# Side-chain substitutions in a minibinder against Rhodotorula phenylalanine ammonia lyase

A lone tryptophan, flanked by a leucine and an isoleucine, sits among the lysines, arginines and tyrosines of the site examined here. The site is formed by strands and loops of phenylalanine ammonia lyase from Rhodotorula, and the sequence used may represent one domain of that protein.

Target sequence: MQRAIPVPLPRLLSLLPRNGLGASVYESRWAGKGLPVPTTAAPSSNETCRWDVKKVKLHTDNGKIRARAYGVLHWKGKRITPQDKEYEPIRGGYKYLWQSAVPPQVLIERAQAAAKSREAAPSPAEEAEA

The starting design was an 88-residue minibinder: GPSEKEVQALVEKIKPRLKKEFLEFAEKNKGKVSREDLIDDAIQFSEDFIDKEVEKNPDYLSDMHDIRELFQYGNKLTEDYFGINLLD

All structures and all judgements of binding below came from computation, and none from experiment.

In the starting model, the binder's second helix presented acidic side chains to target R66, R68 and K95. Its third helix lay against target W75, I80 and R91, and its C-terminal loop made backbone hydrogen bonds to target K55, K57 and Y70. Each round introduced one substitution into the running best and was judged against that design.

## 1. F71Y

The substitution F71Y increased predicted affinity and was carried forward. Binder F71, in the third helix, had rested against target R91, and tyrosine kept that contact. An aromatic ring can lie along an arginine side chain, and the added hydroxyl may have suited these polar surroundings. No new hydrogen bond appeared, however, so the contacts alone did not explain the gain.

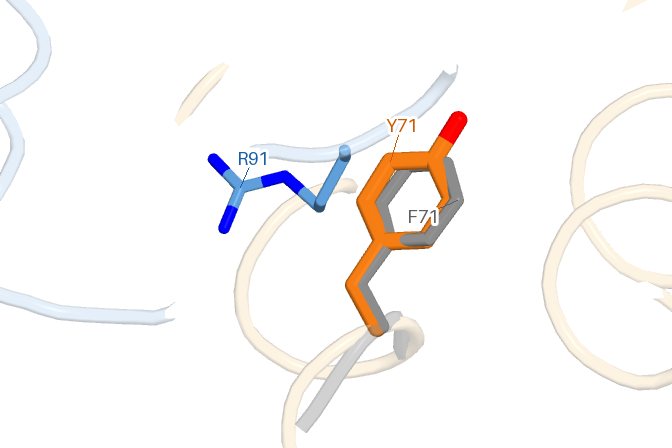
F71Y beside target R91, with the old side chain in gray, the new one in orange and the target in blue. Only one of the repeated predictions is pictured each time, with dashes for its possible hydrogen bonds; the text counts only contacts that most of the models share.

## 2. Q72R

With Q72R, predicted affinity decreased, and the running best stayed as it was. Binder Q72, in the third helix, had only grazed target E88 and R91. Arginine might in principle have paired with E88, but it found no stable partner. Its positive charge was perhaps unwelcome so near R91.

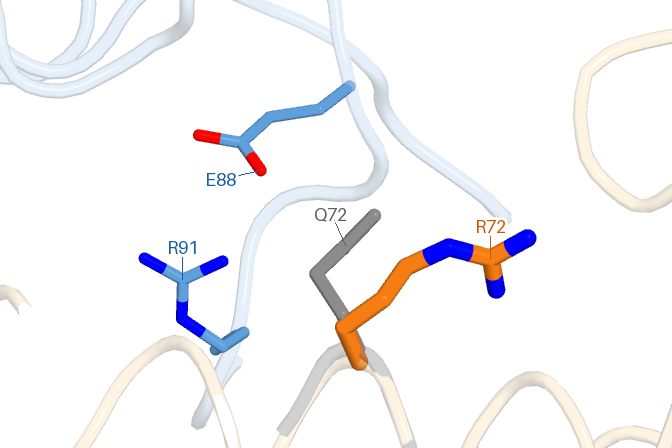
Q72R shown with target E88 and R91.

## 3. N57H

N57H left predicted affinity essentially unchanged and was not retained. Neither asparagine nor histidine at this binder loop position made lasting contact with the target. Elsewhere, binder D48 came to rest against target K95, without evident benefit.

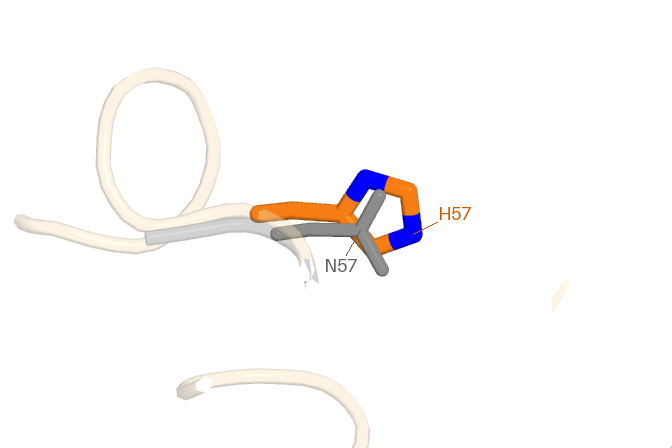
N57H, with no target residue near enough to be drawn.

## 4. H65M

H65M brought an increase in predicted affinity and joined F71Y in the running best. In the third helix, histidine had touched target I80, whereas methionine reached both I80 and W75. A flexible, nonpolar side chain plausibly fitted this hydrophobic patch better than a polar ring.

Other contacts changed too. Binder E47 gained contact with target G92 and a hydrogen bond to the backbone of G93, and binder E55 met target K95. Salt bridges from binder D37 and D40 to target R66, and from binder D48 to target K95, were lost, so the gain may not have been purely local.

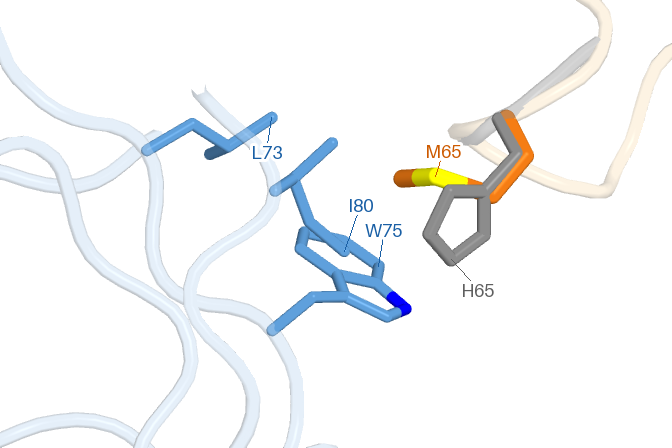
H65M with target L73, W75 and I80, the old binder superimposed on the new pose.

## 5. M65F

Predicted affinity decreased with M65F, so methionine stayed. Phenylalanine still lay against target I80 but no longer reached W75, suggesting that a rigid ring followed the patch less closely, as histidine had. Binder E47 also lost its recently gained contacts with target G92 and G93. The return of salt bridges from binder D37 and D48 to target R66 and K95 evidently did not compensate.

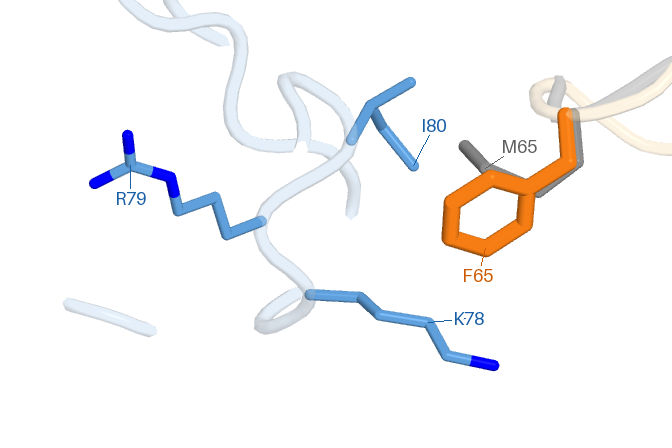
M65F with target K78, R79 and I80, the old binder superimposed on the new pose.

## 6. Q72R

Q72R, now applied to the design carrying Y71 and M65, sharply decreased predicted affinity and was discarded. Binder Q72 had made only glancing contact with target E88, yet with arginine the complex could not be modelled reliably. No particular contact could therefore be blamed, although both attempts were consistent with a penalty for a longer, positive side chain here.

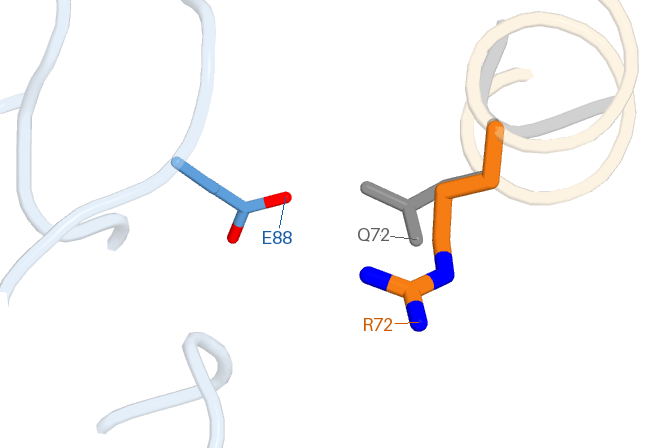
Q72R shown with target E88.

## 7. N85D

N85D produced a large decrease in predicted affinity and was rejected. Neither side chain, in the binder's C-terminal loop, engaged the target steadily. Farther away, binder D37 and D40 regained salt bridges to target R66, while binder E47 lost contacts with target G92 and G93, and binder D51 ceased to lie against target K95. These mixed changes did not readily explain so large a loss, but extra negative charge was clearly no guarantee of improvement against this basic site.

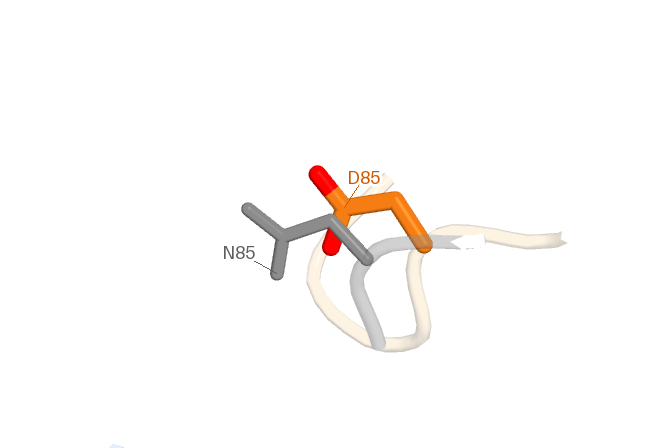
N85D, with no target residue within drawing range.

## 8. R68S

Under R68S, predicted affinity increased, and serine entered the running best alongside Y71 and M65. Binder R68, in the third helix, had leaned on target I80 and formed a salt bridge with target E88. Serine merely brushed I80 and R91, and the binder shifted on the target.

In the new pose, binder D37 and D40 formed salt bridges with target R66, and binder D48 with target K95. Losses included the bridge from binder D41 to target R66 and the packing of binder E47 against target G92. Removing a bulky cation, which had lain near target R91 in the starting model, may have let the acidic helix settle more favorably.

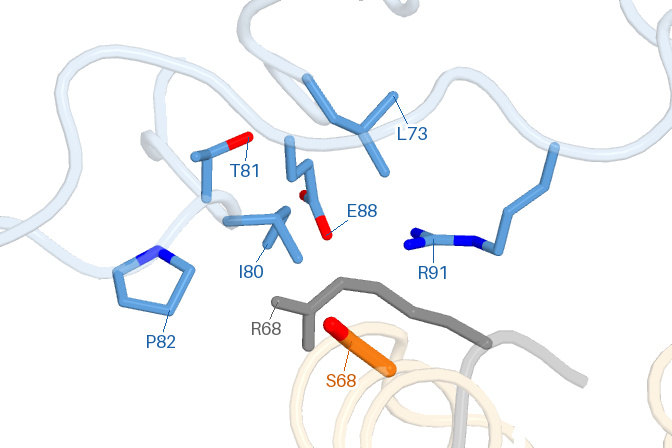
R68S among target L73, I80, T81, P82, E88 and R91.

## 9. L87D

L87D made no appreciable difference to predicted affinity, and leucine was kept. In the binder's terminal loop, L87 had nestled against target Y70, Y87, E88 and P89, with a backbone hydrogen bond to K55. Aspartate instead formed a salt bridge with target K85 and a backbone hydrogen bond to target Y87. The new polar contacts apparently offset the lost packing.

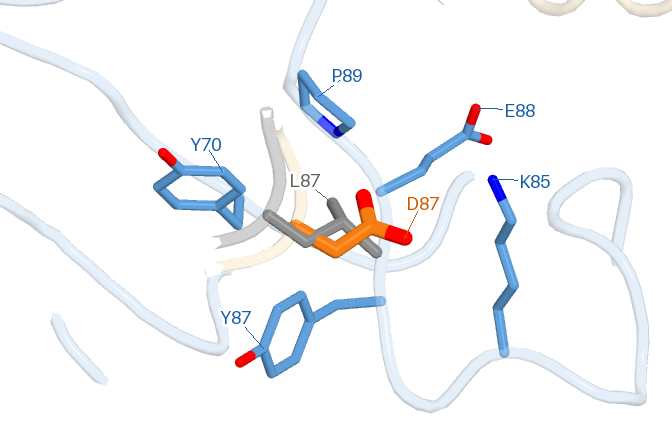
L87D with target Y70, K85, Y87, E88 and P89.

## 10. S68L

S68L decreased predicted affinity steeply, leaving serine in place. Binder S68 had sat at the edge of contact with target I80 and R91, and the leucine variant gave no trustworthy pose. A branched, nonpolar side chain may have crowded a space that serine fitted easily and that the flexible arginine could bend away from.

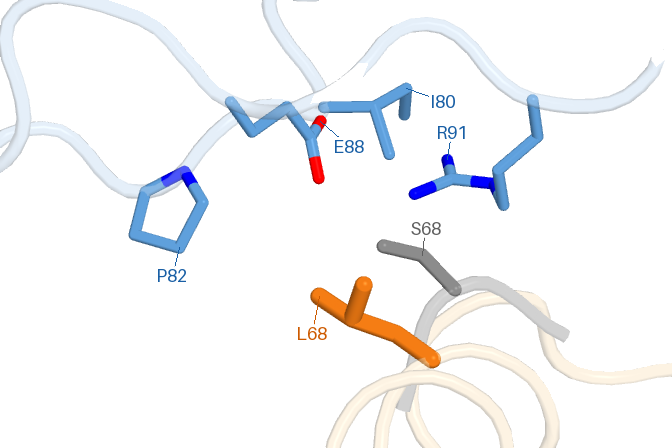
S68L with target I80, P82, E88 and R91.

## 11. M64Y

After M64Y, predicted affinity decreased markedly, and the substitution was dropped. Binder M64, in the third helix, had covered target L73, W75 and I80. Tyrosine touched the same residues, while binder L87 lost contact with target E88. The contacts thus explained little, although a rigid ring with a polar tip may have fitted the hydrophobic patch poorly.

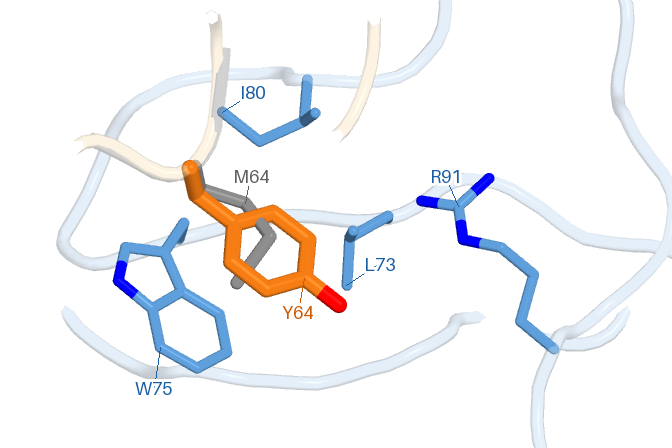
M64Y against target L73, W75, I80 and R91.

## 12. Q44K

Predicted affinity held roughly steady with Q44K, which was not adopted. Binder Q44, in the second helix, had lightly touched target Y94 and K95, and lysine made no persistent contact. The position seemed peripheral enough to tolerate a positive charge.

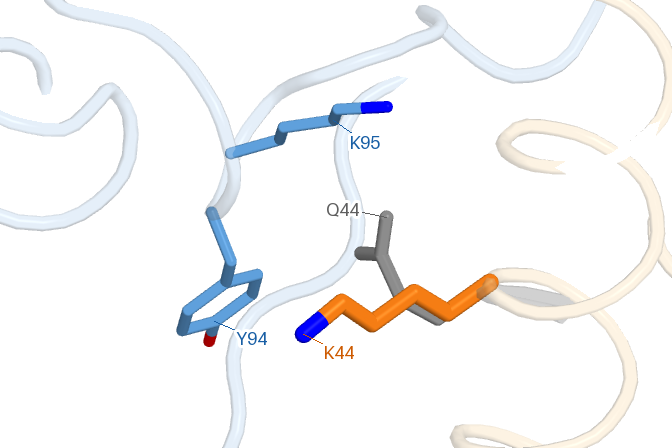
Q44K near target Y94 and K95.

## 13. D40E

D40E had little effect on predicted affinity, and the running best kept aspartate. From the second helix, binder D40 had formed salt bridges with both target R66 and R68, whereas the longer glutamate paired only with R68. Preserving the charge may have mattered more than the exact pairing, especially as binder D37 also served target R66.

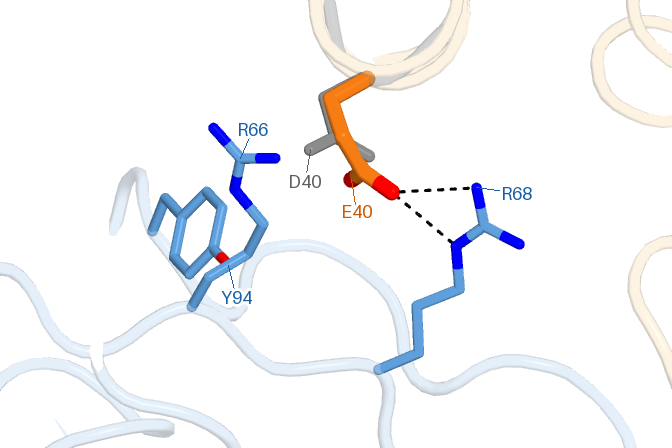
D40E with target R66, R68 and Y94.

## 14. M64W

M64W caused a large decrease in predicted affinity and was set aside. Where methionine had fitted against target L73, W75 and I80, tryptophan left the binder without a dependable placement. Its broad indole was possibly too bulky for the space, in keeping with the tyrosine result.

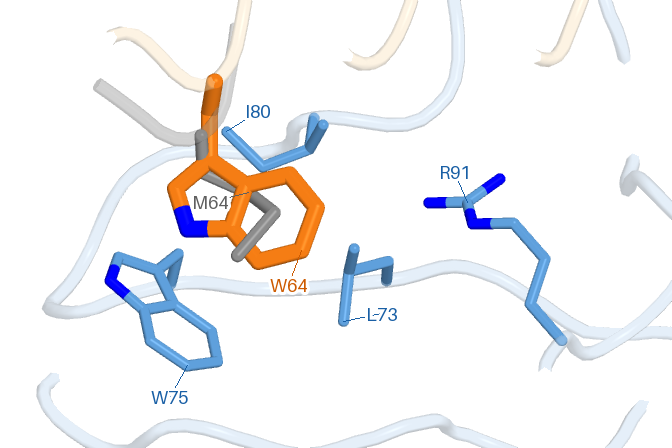
M64W with target L73, W75, I80 and R91.

## 15. L87F

With L87F, predicted affinity decreased greatly, so leucine remained. Phenylalanine preserved contact with target Y87, E88 and P89, but exchanged Y70 for K85, and its backbone hydrogen bond moved from target K55 to Y87. Aspartate had also lost Y70 and K55 without penalty, so those losses alone could not account for the result. The ring may have displaced the binder's loop without offering a compensating salt bridge.

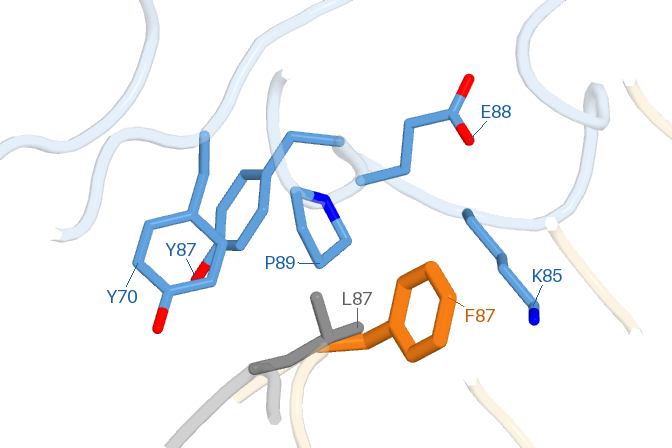
L87F among target Y70, K85, Y87, E88 and P89.

## 16. E36L

E36L left predicted affinity about where it had been and was not carried forward. Binder E36, in the second helix, had formed a salt bridge with target R68, while leucine only skimmed target D61 and R68. That bridge appeared dispensable, perhaps because binder D40 engaged the same arginine.

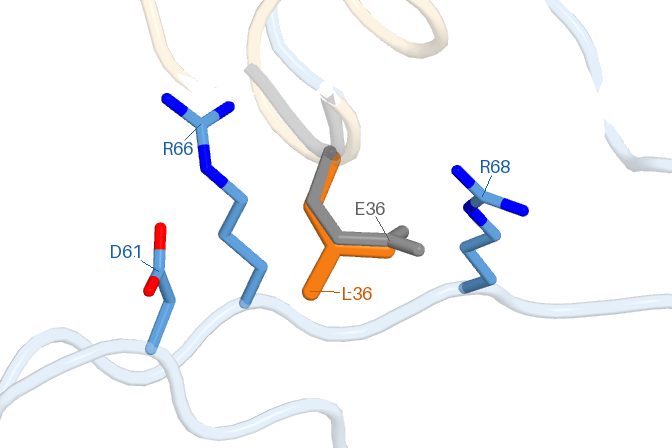
E36L beside target D61, R66 and R68.

## 17. L86M

L86M was neutral for predicted affinity, and the running best was unaltered. Both residues, in the binder's terminal loop, lay against target P89 and made a backbone hydrogen bond to target Y70. Such a bond needs no particular side chain, which probably helped make this conservative exchange tolerable.

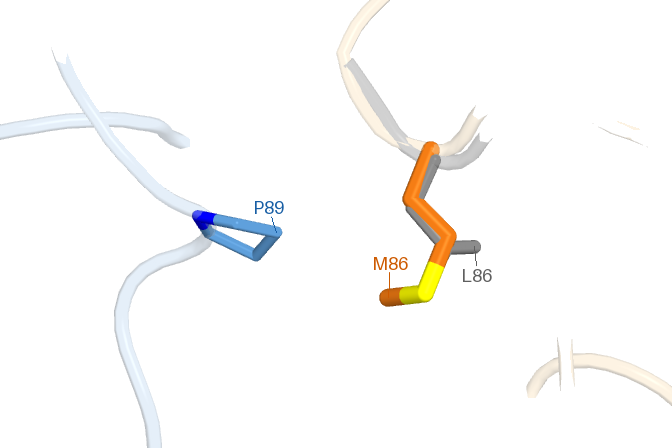
L86M next to target P89.

## 18. M64L

M64L strongly decreased predicted affinity and was not kept. Leucine maintained contact with target W75 and I80 but failed to reach L73. Binder D51 also lost its hydrogen bond to target Y96, and binder L87 drew away from target E88 and P89. Together with the aromatic variants, this suggested that the patch needed methionine's slender, flexible reach as well as its hydrophobicity.

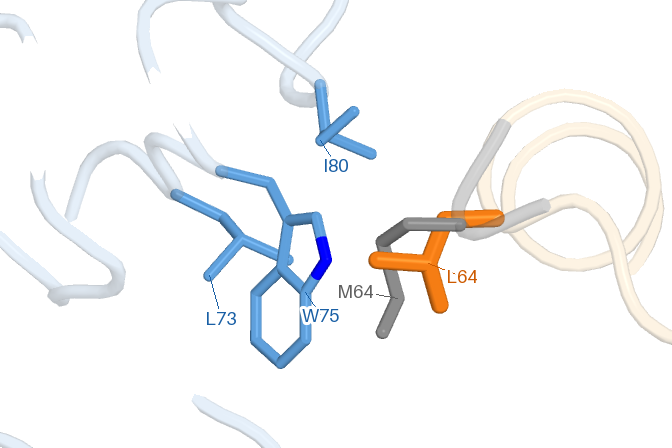
M64L against target L73, W75 and I80.

## The final design and the preferences of the site

The best design overall was F71Y+H65M+R68S, reached in round 8, and its predicted affinity was far higher than that of the starting design.

Final sequence: GPSEKEVQALVEKIKPRLKKEFLEFAEKNKGKVSREDLIDDAIQFSEDFIDKEVEKNPDYLSDMMDISELYQYGNKLTEDYFGINLLD

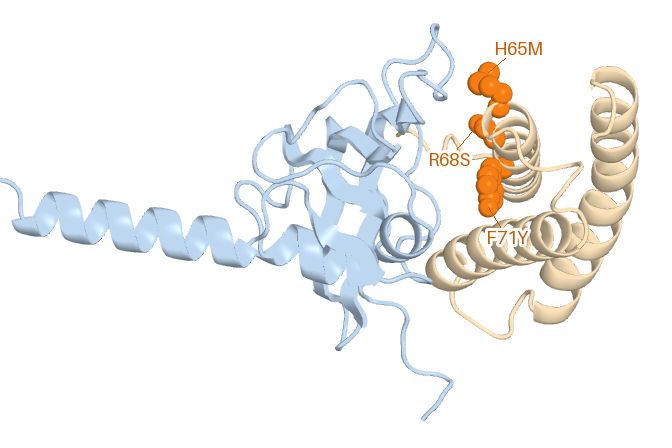
The final complex, with the target in pale blue, the binder in pale orange and the side chains that differ from the start as orange spheres.

The predictions favored a pair of methionines on the binder's third helix. M64 covered target L73, W75 and I80 and tolerated none of the replacements tried, while M65 lay against target K78 and I80 in the final pose. On the same helix, they favored a small, polar serine at position 68, tyrosine at 71 against target R91, and glutamine over arginine at 72, which finally rested on target P82.

Along the second helix, the favored design kept an acidic face, with binder E36, D37 and D40 opposite target R66 and R68, binder E47 at target R91 and G92, and binder D48 and D51 at target K95. Single salt bridges from positions 36 and 40 could be spared. Binder residues 86 to 88 held target Y70, K55 and K57 through backbone hydrogen bonds, and leucine or methionine served comparably at 86, as did leucine or aspartate at 87.

The predictions disfavored aromatic residues or leucine at binder position 64, phenylalanine at 65 or 87, leucine at 68, arginine at 68 or 72, and aspartate at 85. Overall, they pointed to flexible nonpolar side chains over the tryptophan patch, little bulk beside it, and acidic groups placed where they could reach the target's basic residues.